Side-chain changes in a minibinder for nitrogen regulatory protein P-II

The target was nitrogen regulatory protein P-II from Nitrospirota.

Target sequence: MQMLMIVFRSSLKERVDELLRDCDVRQFTEINEAVGQGQSGPAEGAQFYPGTNTIVLVALDDAHVEKVAQAVQAWCRQVEDHPGWQRPSIRVFAFPCTQIA

Starting binder sequence: GRILPDGRILVTIILYDGEIIEILVENEDQARAVSFAAQVVKDLGMNPSADDTVKLMERVLVEFKKSGKSVDEFIKSSGYLIAKIAFEVYDESQ

Predicted structure:
Amino acid sequence: MQMLMIVFRSSLKERVDELLRDCDVRQFTEINEAVGQGQSGPAEGAQFYPGTNTIVLVALDDAHVEKVAQAVQAWCRQVEDHPGWQRPSIRVFAFPCTQIA
Amino acid sequence: GRILPDGRILVTIILYDGEIIEILVENEDQARAVSFAAQVVKDLGMNPSADDTVKLMERVLVEFKKSGKSVDEFIKSSGYLIAKIAFEVYDESQ
Repeated sequence: MQMLMIVFRSSLKERVDELLRDCDVRQFTEINEAVGQGQSGPAEGAQFYPGTNTIVLVALDDAHVEKVAQAVQAWCRQVEDHPGWQRPSIRVFAFPCTQIA
Repeated sequence: GRILPDGRILVTIILYDGEIIEILVENEDQARAVSFAAQVVKDLGMNPSADDTVKLMERVLVEFKKSGKSVDEFIKSSGYLIAKIAFEVYDESQ
């Protein structure tokens, strides 16, 4: 069993929701409007929309973790296949966990 | 961005290559909608041309005005729509 911690810019929330749904991730904890500084940095116009991060936490078995990891990697490759485009502002961390209660 | 003497707002968007475009909007709510769209594009990793960015922002403003939503509601519900429009504009320019 592994805990996935998915950290992404809140602007990507609907796309991440679709990815999780397509991976059959149905139950998770979401931490909205976390303050942070990402690789893309503040966009011009931050005066009007300063932006935040969103964090998703979900414990999954190893096969299910691999499914989510492959979906995120495929998304990143699709974007990076365009000349001059960069990967989406999403990071996925996995660490071993045991559910005690 | 900056507020003009007549109350309209110029929203400055800096593209990945350093090119600067300005989007003229009527009010702060439209400035927020356009700024959100710029952030969606950047966070997706897209790097549209200046012309495609202008087309994107024009379509986003049309959708925002048509939606009848507050800008807060639009921001919460329109990330996918903005991404879809951005890809459509890109595909049309290829």

Every structure and outcome here was predicted by computation, and none was tested in the laboratory.

The starting binder served as the template for M46G+N47E. Both loop residues lay against target W85, and N47 also hydrogen-bonded to the backbone of target G84. When the binder carried this pair, its predicted affinity fell, and the template was kept. G46 only grazed target W85, while E47 lost the hydrogen bond. The loop probably lost some of its hold on the tryptophan, though either mutation could have been responsible.

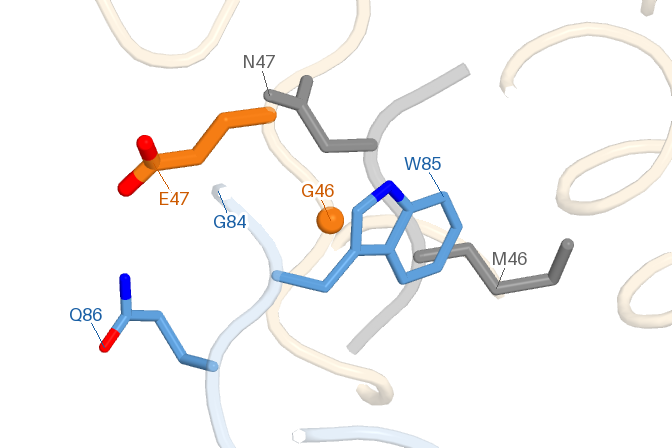
M46G+N47E beside target G84, W85 and Q86, with old side chains in gray, new ones in orange and target residues in blue. Here and below, any dashes link polar atoms that lie close in one sampled model; some don't hold up in repeat predictions, and the text doesn't count them.

Consider E28K+K42Q+L44P+I75M. In the binder's first helix, E28 touched target F48, K42 met target S40 and A43, and L44 met target L12; in the third helix, I75 touched target Y49. The set badly hurt predicted binding and was dropped. No reliable complex emerged. Proline, which disrupts helical hydrogen bonding, was a likely culprit but was not tried alone.

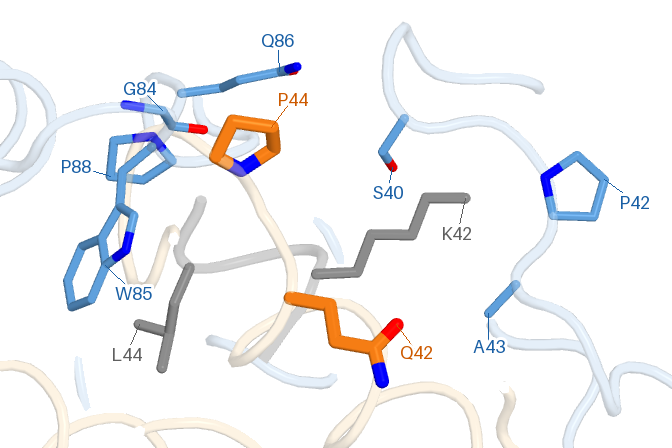
L44P and K42Q overlaid on the template's pose, near target S40, A43, W85 and P88.

S35F+N47R changed a first-helix serine that brushed target G45, F48 and Y49, and the asparagine bonded to target G84. With both in place, predicted binding was about the same, so the template stayed. F35 reached target Q47, and R47 hydrogen-bonded to target W85 and Q86. Binder I9, I14 and Y16 lost their contacts, perhaps cancelling those gains.

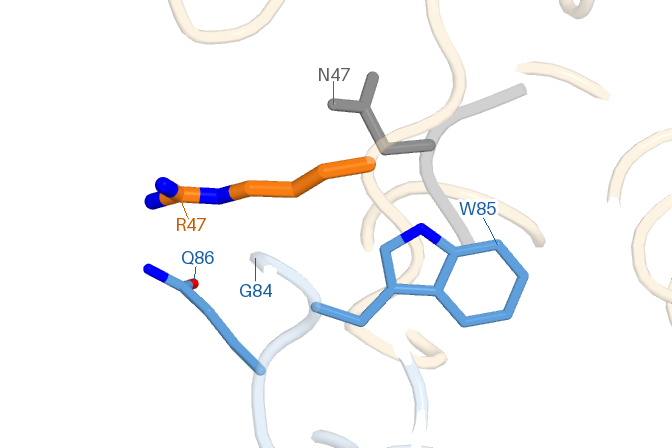
N47R with target G84, W85 and Q86.

Q39N+G45Q altered a first-helix glutamine resting on target Y49 and a loop glycine whose backbone bonded to that of target Q86. Introducing them gave far looser predicted binding, and neither was kept. The binder could not be placed with confidence. Glycine just after a helix often adopts angles that other residues resist, which may have mattered here.

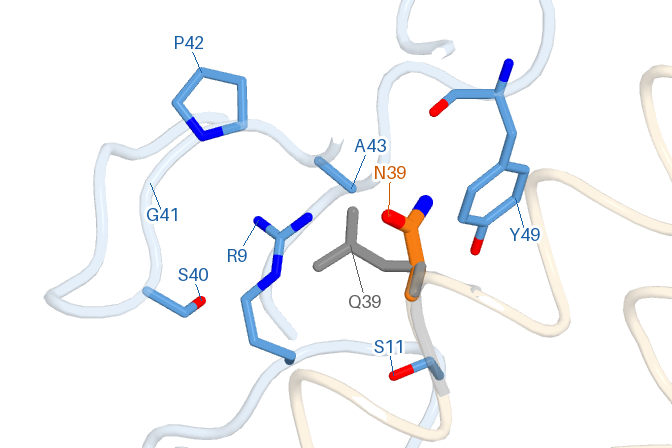
Q39N overlaid on the template's pose, near target S11, S40 and Y49.

S35N+G45L replaced that same glycine at target Q86, along with the serine skimming target F48. This design was expected to bind far less tightly than the template and was discarded. It had no dependable bound position. A second loss with a different partner mutation strengthened the suspicion that binder position 45 needed glycine.

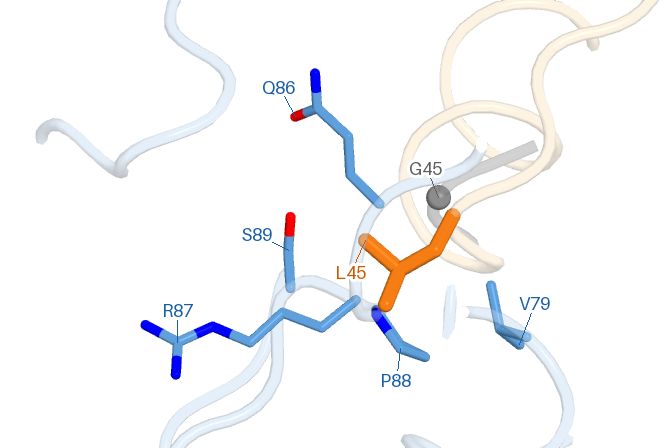
G45L overlaid on the template's pose, near target V79, Q86 and P88.

In D43T+S77N, the first-helix aspartate had formed a salt bridge with target R9 and hydrogen bonds to target S11, S40 and S89, whereas the third-helix serine hardly reached target E14. Once these were introduced, modelled binding weakened sharply, and the template stood. No trustworthy pose remained to inspect, but short, neutral threonine seemed a poor substitute for a carboxylate facing arginine.

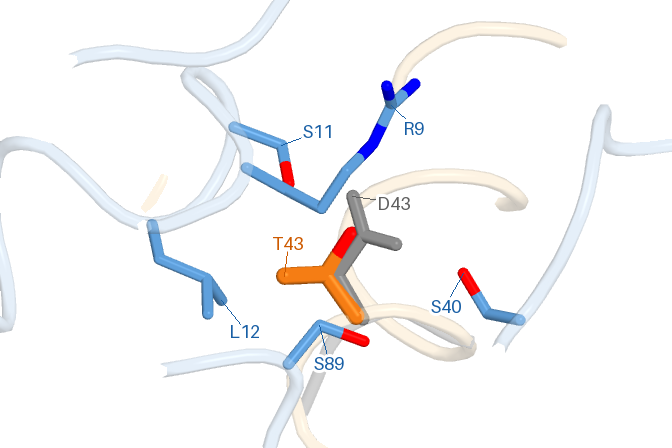
D43T overlaid on the template's pose, near target R9, S11 and S40.

G1N+A31Y+K42H+D43Q involved the binder's first residue, which grazed target Q47 and F48, and three helix residues: A31 on target F48, K42 on target S40 and D43 on target R9. Carrying all four, the binder dropped steeply in predicted affinity and was set aside. Its placement was uncertain. Losing the aspartate's charge, or crowding target F48 with tyrosine, could have accounted for this.

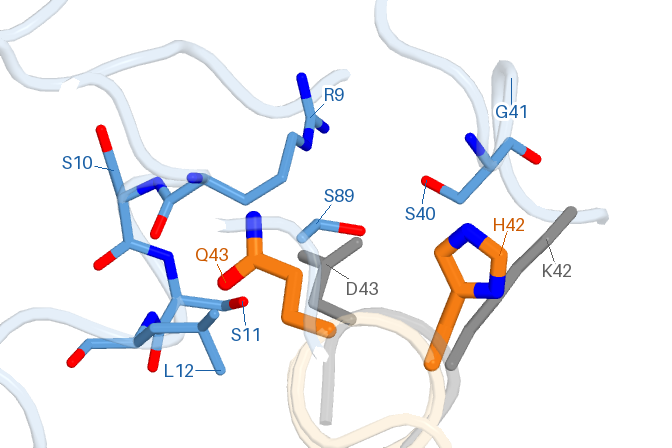
D43Q and K42H overlaid on the template's pose, near target R9, S11 and S40.

Take M46A, which shortened the loop methionine lying on target W85. It greatly helped predicted binding, and this design became the template. Alanine still touched the tryptophan. Binder D43 added a backbone hydrogen bond to target S89, binder F87 reached target H82, and binder L44 shifted from target L12 to W75, although binder I9 and K42 lost interactions. A methyl group probably preserved the nonpolar contact while letting its neighbours settle more comfortably.

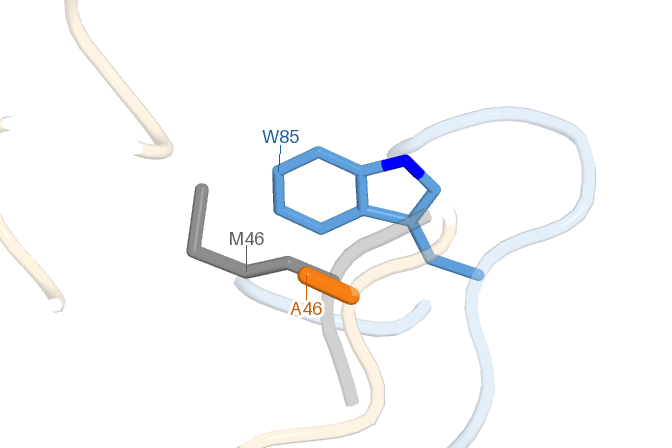
M46A beside target W85.

A46Y put an aromatic ring where that alanine met target W85. With it in place, the binder was predicted to bind worse, so alanine stayed. Tyrosine also touched the tryptophan, but the recently gained interactions with target S89 and W75 disappeared, and binder N47 no longer rested on target W85. Bulk here apparently displaced the surrounding residues.

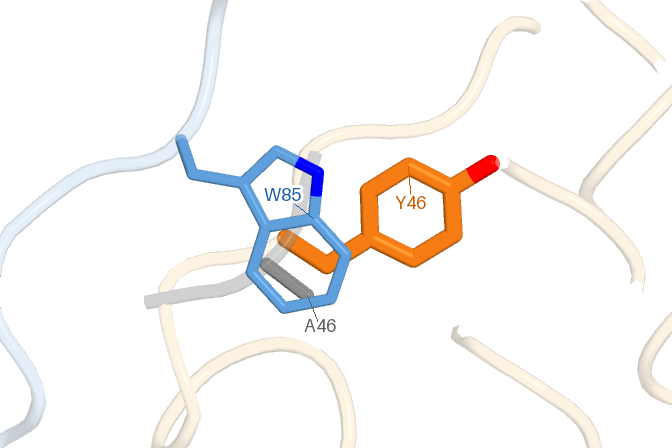
A46Y beside target W85.

E28V+S35F+F36W+Y90L changed E28 and S35 near target F48, F36 on target S11 and Y49, and third-helix Y90 on target H82 and W85. Introducing the set gave much looser computed binding, and it was abandoned. No convincing complex was found. Enlarging two adjacent helix residues may have overfilled the interface, and removing the ring at binder position 90 may have added to the cost.

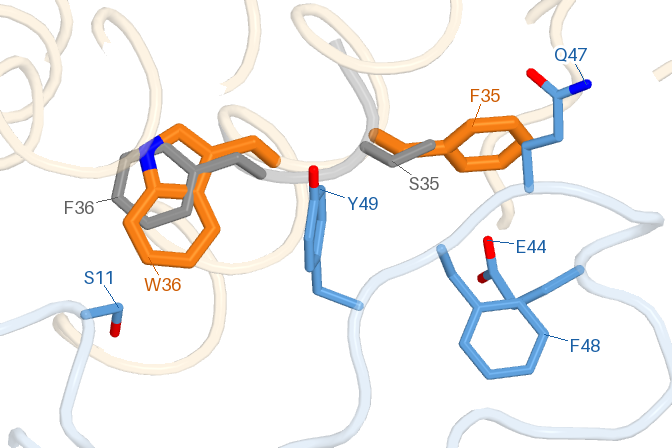
S35F and F36W with target S11, F48 and Y49.

Y16N+Y90E removed two binder tyrosines, one in a loop touching target Q86 and the other against target H82 and W85. The design was expected to bind less tightly than the template and was not retained. N16 made no lasting contact, and E90 kept only target W85. Smaller polar side chains probably could not cover the surface that the rings had.

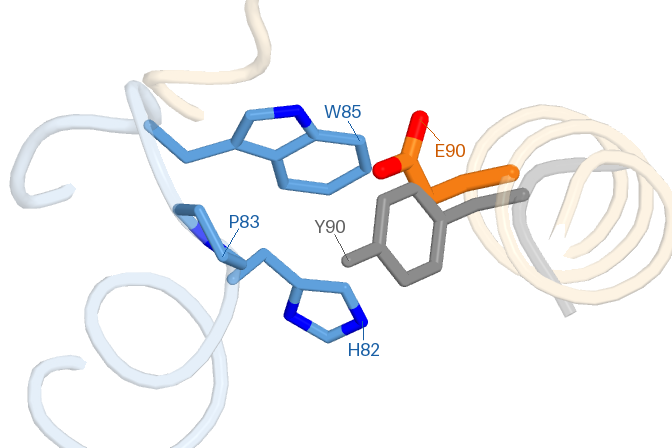
Y90E with target H82, P83 and W85.

E28Q neutralized a first-helix glutamate that only skimmed target F48 in this template. When it was introduced, predicted binding stayed about the same, and the template was unchanged. Q28 grazed target P42 and A46, and binder G1 gained a backbone hydrogen bond to target Q47. The negative charge seemed unimportant at this lightly engaged position.

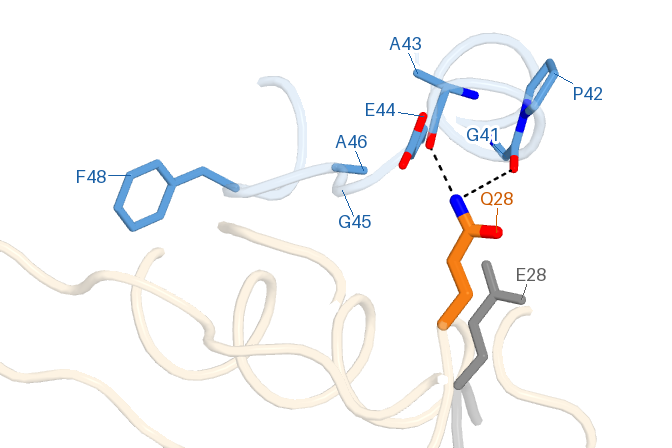
E28Q with target P42, A46 and F48.

F36L+A46S+N47D+F87Y altered the phenylalanine on target S11 and Y49, plus two loop residues and a third-helix ring around target W85. With the binder carrying these, predicted affinity fell a long way, and none was adopted. S46, D47 and Y87 all still touched the tryptophan, and Y87 hydrogen-bonded to target Q78. However, L36 lost its partners and D47 lost the bond to target G84, losses that plausibly outweighed the gain.

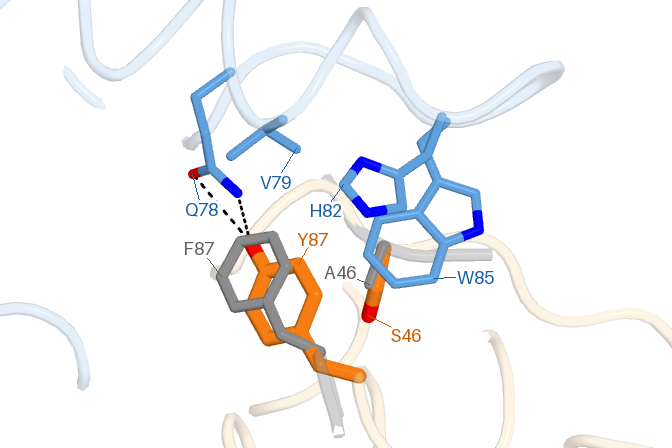
F87Y and A46S with target Q78, H82 and W85.

Now consider N47Q, which lengthened the loop amide hydrogen-bonded to target G84 and W85. It made little difference to predicted binding, so the template remained. Glutamine gave up the backbone bond to target W85 but still leaned on that residue and bonded to target G84, suggesting that either neutral amide could serve.

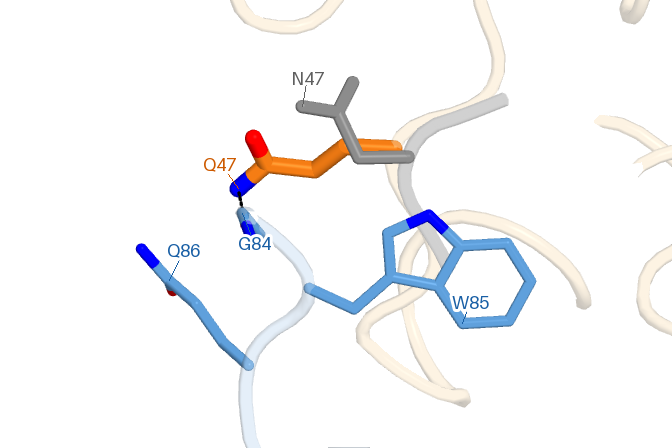
N47Q with target G84, W85 and Q86.

R32K+F36R+G45P+Y80E replaced R32 on target F48, F36 on target S11 and Y49, the glycine bonded to target Q86, and third-helix Y80 along target E14, R15 and E18. With these in place, modelled binding was far worse, and the design was rejected. Its pose was unresolved. Proline probably distorted the glycine turn, though the loss of two aromatic residues could also have contributed.

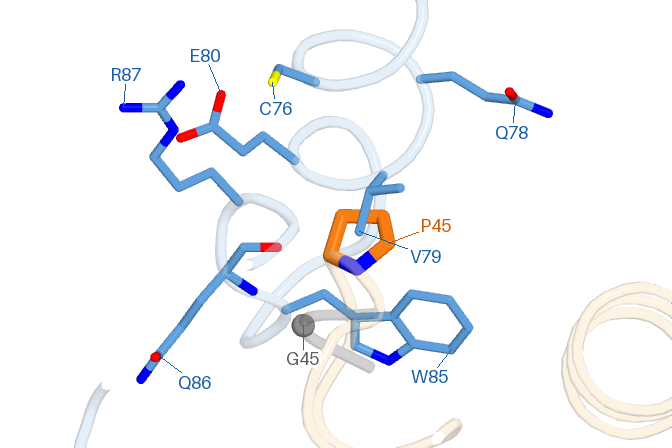
G45P overlaid on the template's pose, near target V79, W85 and Q86.

L44Y+Y80N exchanged the first-helix leucine on target W75 and V79 and the tyrosine along target E14, R15 and E18. Introducing both gave tighter predicted binding, and this design became the template. Y44 kept the leucine's partners and added target L12 and R15. N80 held on to target E14 while hydrogen-bonding to target E18 and the R15 backbone. Either broader packing or a better polar match to this charged patch could have explained the gain.

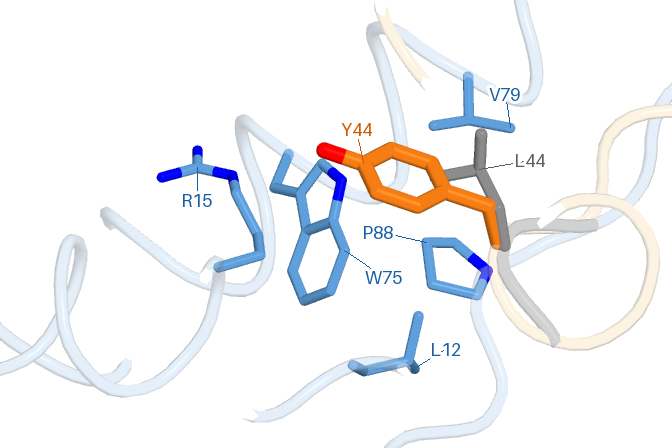
L44Y with target L12, R15, W75 and V79.

In I13A+S35Q+K42R+P48N, only S35 had been firmly engaged, against target G45 and F48. Strand residue I13 had no stable target contact, K42 brushed target S40 and S89, and loop P48 brushed target W85. The design was expected to bind less tightly than the template and was left behind. R42 reached target Y49, but Q35 disengaged, and binder I9, E28 and A31 all lost target F48. The longer residue at position 35 may have disturbed that cluster, as might a change in the binder's own packing.

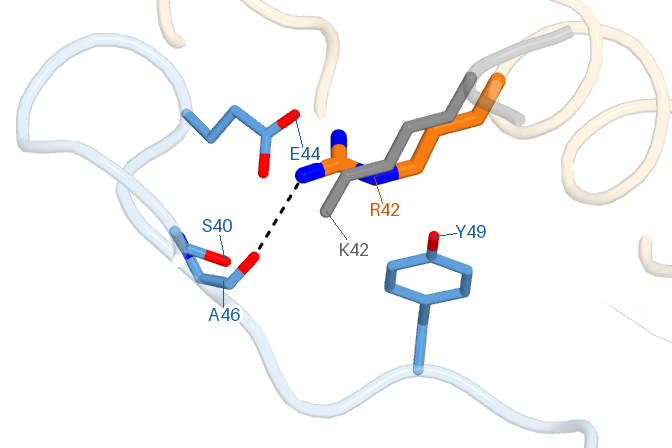
K42R with target S40, E44, A46 and Y49.

R32V+Y44L+N47T+S77H changed R32 on target F48, Y44 on target L12, R15, W75 and V79, N47 on target G84 and W85, and S77 at the fringe of target E14. Once these were introduced, predicted binding improved, and the design became the template. V32 kept target F48, and T47 kept the bond to target G84 while touching target W85 and Q86. L44 retained only target W75, and H77 stayed marginal. Binder T12 gained a backbone bond with target G45, and binder Q39 and V40 met target S11. Compact side chains may have allowed a closer fit, but no single mutation could be credited. Tyrosine at position 44 appeared dispensable.

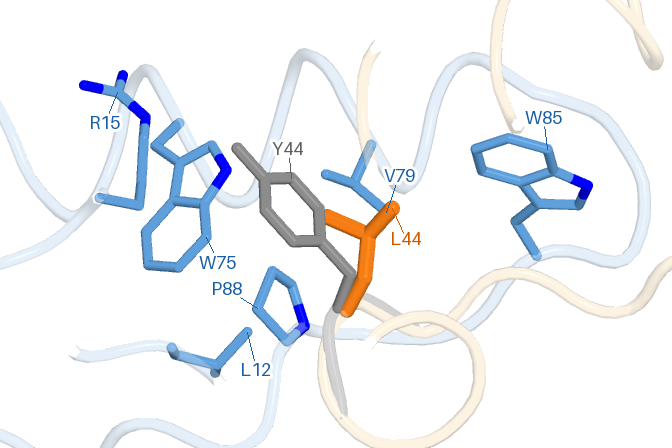
Y44L with target L12, R15, W75 and V79.

F36R+N80S replaced the ring on target S11 and Y49 and the asparagine bonded to target E14 and R15. When the binder carried both, its predicted affinity fell sharply, and the template was kept. S80 still bonded to target E14 and traded target R15 for E18. R36 lost target Y49, and binder G1, I9 and T12 lost interactions nearby. Placing a charge where a nonpolar ring had been seemed the likelier cause, though it was not isolated.

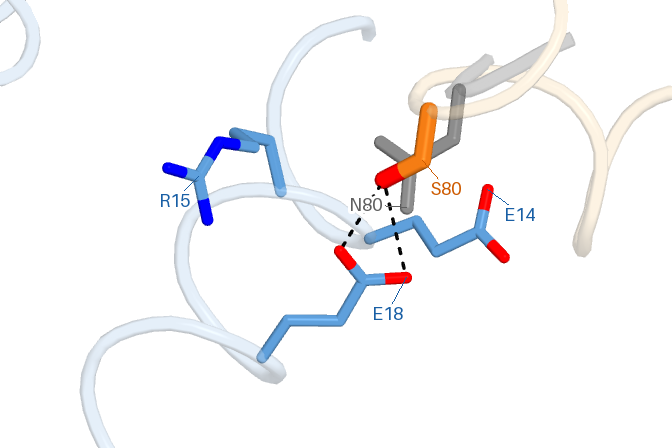
N80S with target E14, R15 and E18.

The best design overall carried R32V+M46A+N47T+S77H+Y80N. It was predicted to bind far better than the starting binder, with a confidently modelled interface.

Final binder sequence: GRILPDGRILVTIILYDGEIIEILVENEDQAVAVSFAAQVVKDLGATPSADDTVKLMERVLVEFKKSGKSVDEFIKHSGNLIAKIAFEVYDESQ

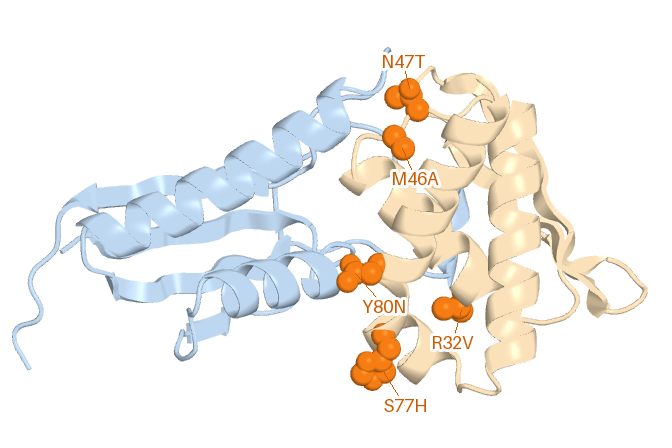
The whole final complex, with the target in pale blue, the binder in pale orange and side chains that differ from the start as orange spheres.

The predictions favored a compact binder loop against target G84, W85 and Q86. Alanine at binder position 46 had the clearest support, outperforming both methionine and tyrosine in single mutations. Beside it, they favored glycine at 45 and a hydrogen-bonding residue such as threonine, asparagine or glutamine at 47, with binder F87 and Y90 supplying rings against target H82 and W85.

Along the binder's first helix, they favored aspartate at 43 for target R9 and S11, phenylalanine at 36 for target Y49, leucine or tyrosine at 44 for target W75, and compact residues at 31, 32 and 35 around target F48. In the third helix, asparagine at 80 suited target E14 and R15. They disfavored bulk at binder position 46, acidic residues at 47, proline at 44, and replacement of binder F36, D43, G45 or Y90. Apart from position 46, these preferences rested mostly on combined mutations and were correspondingly less certain.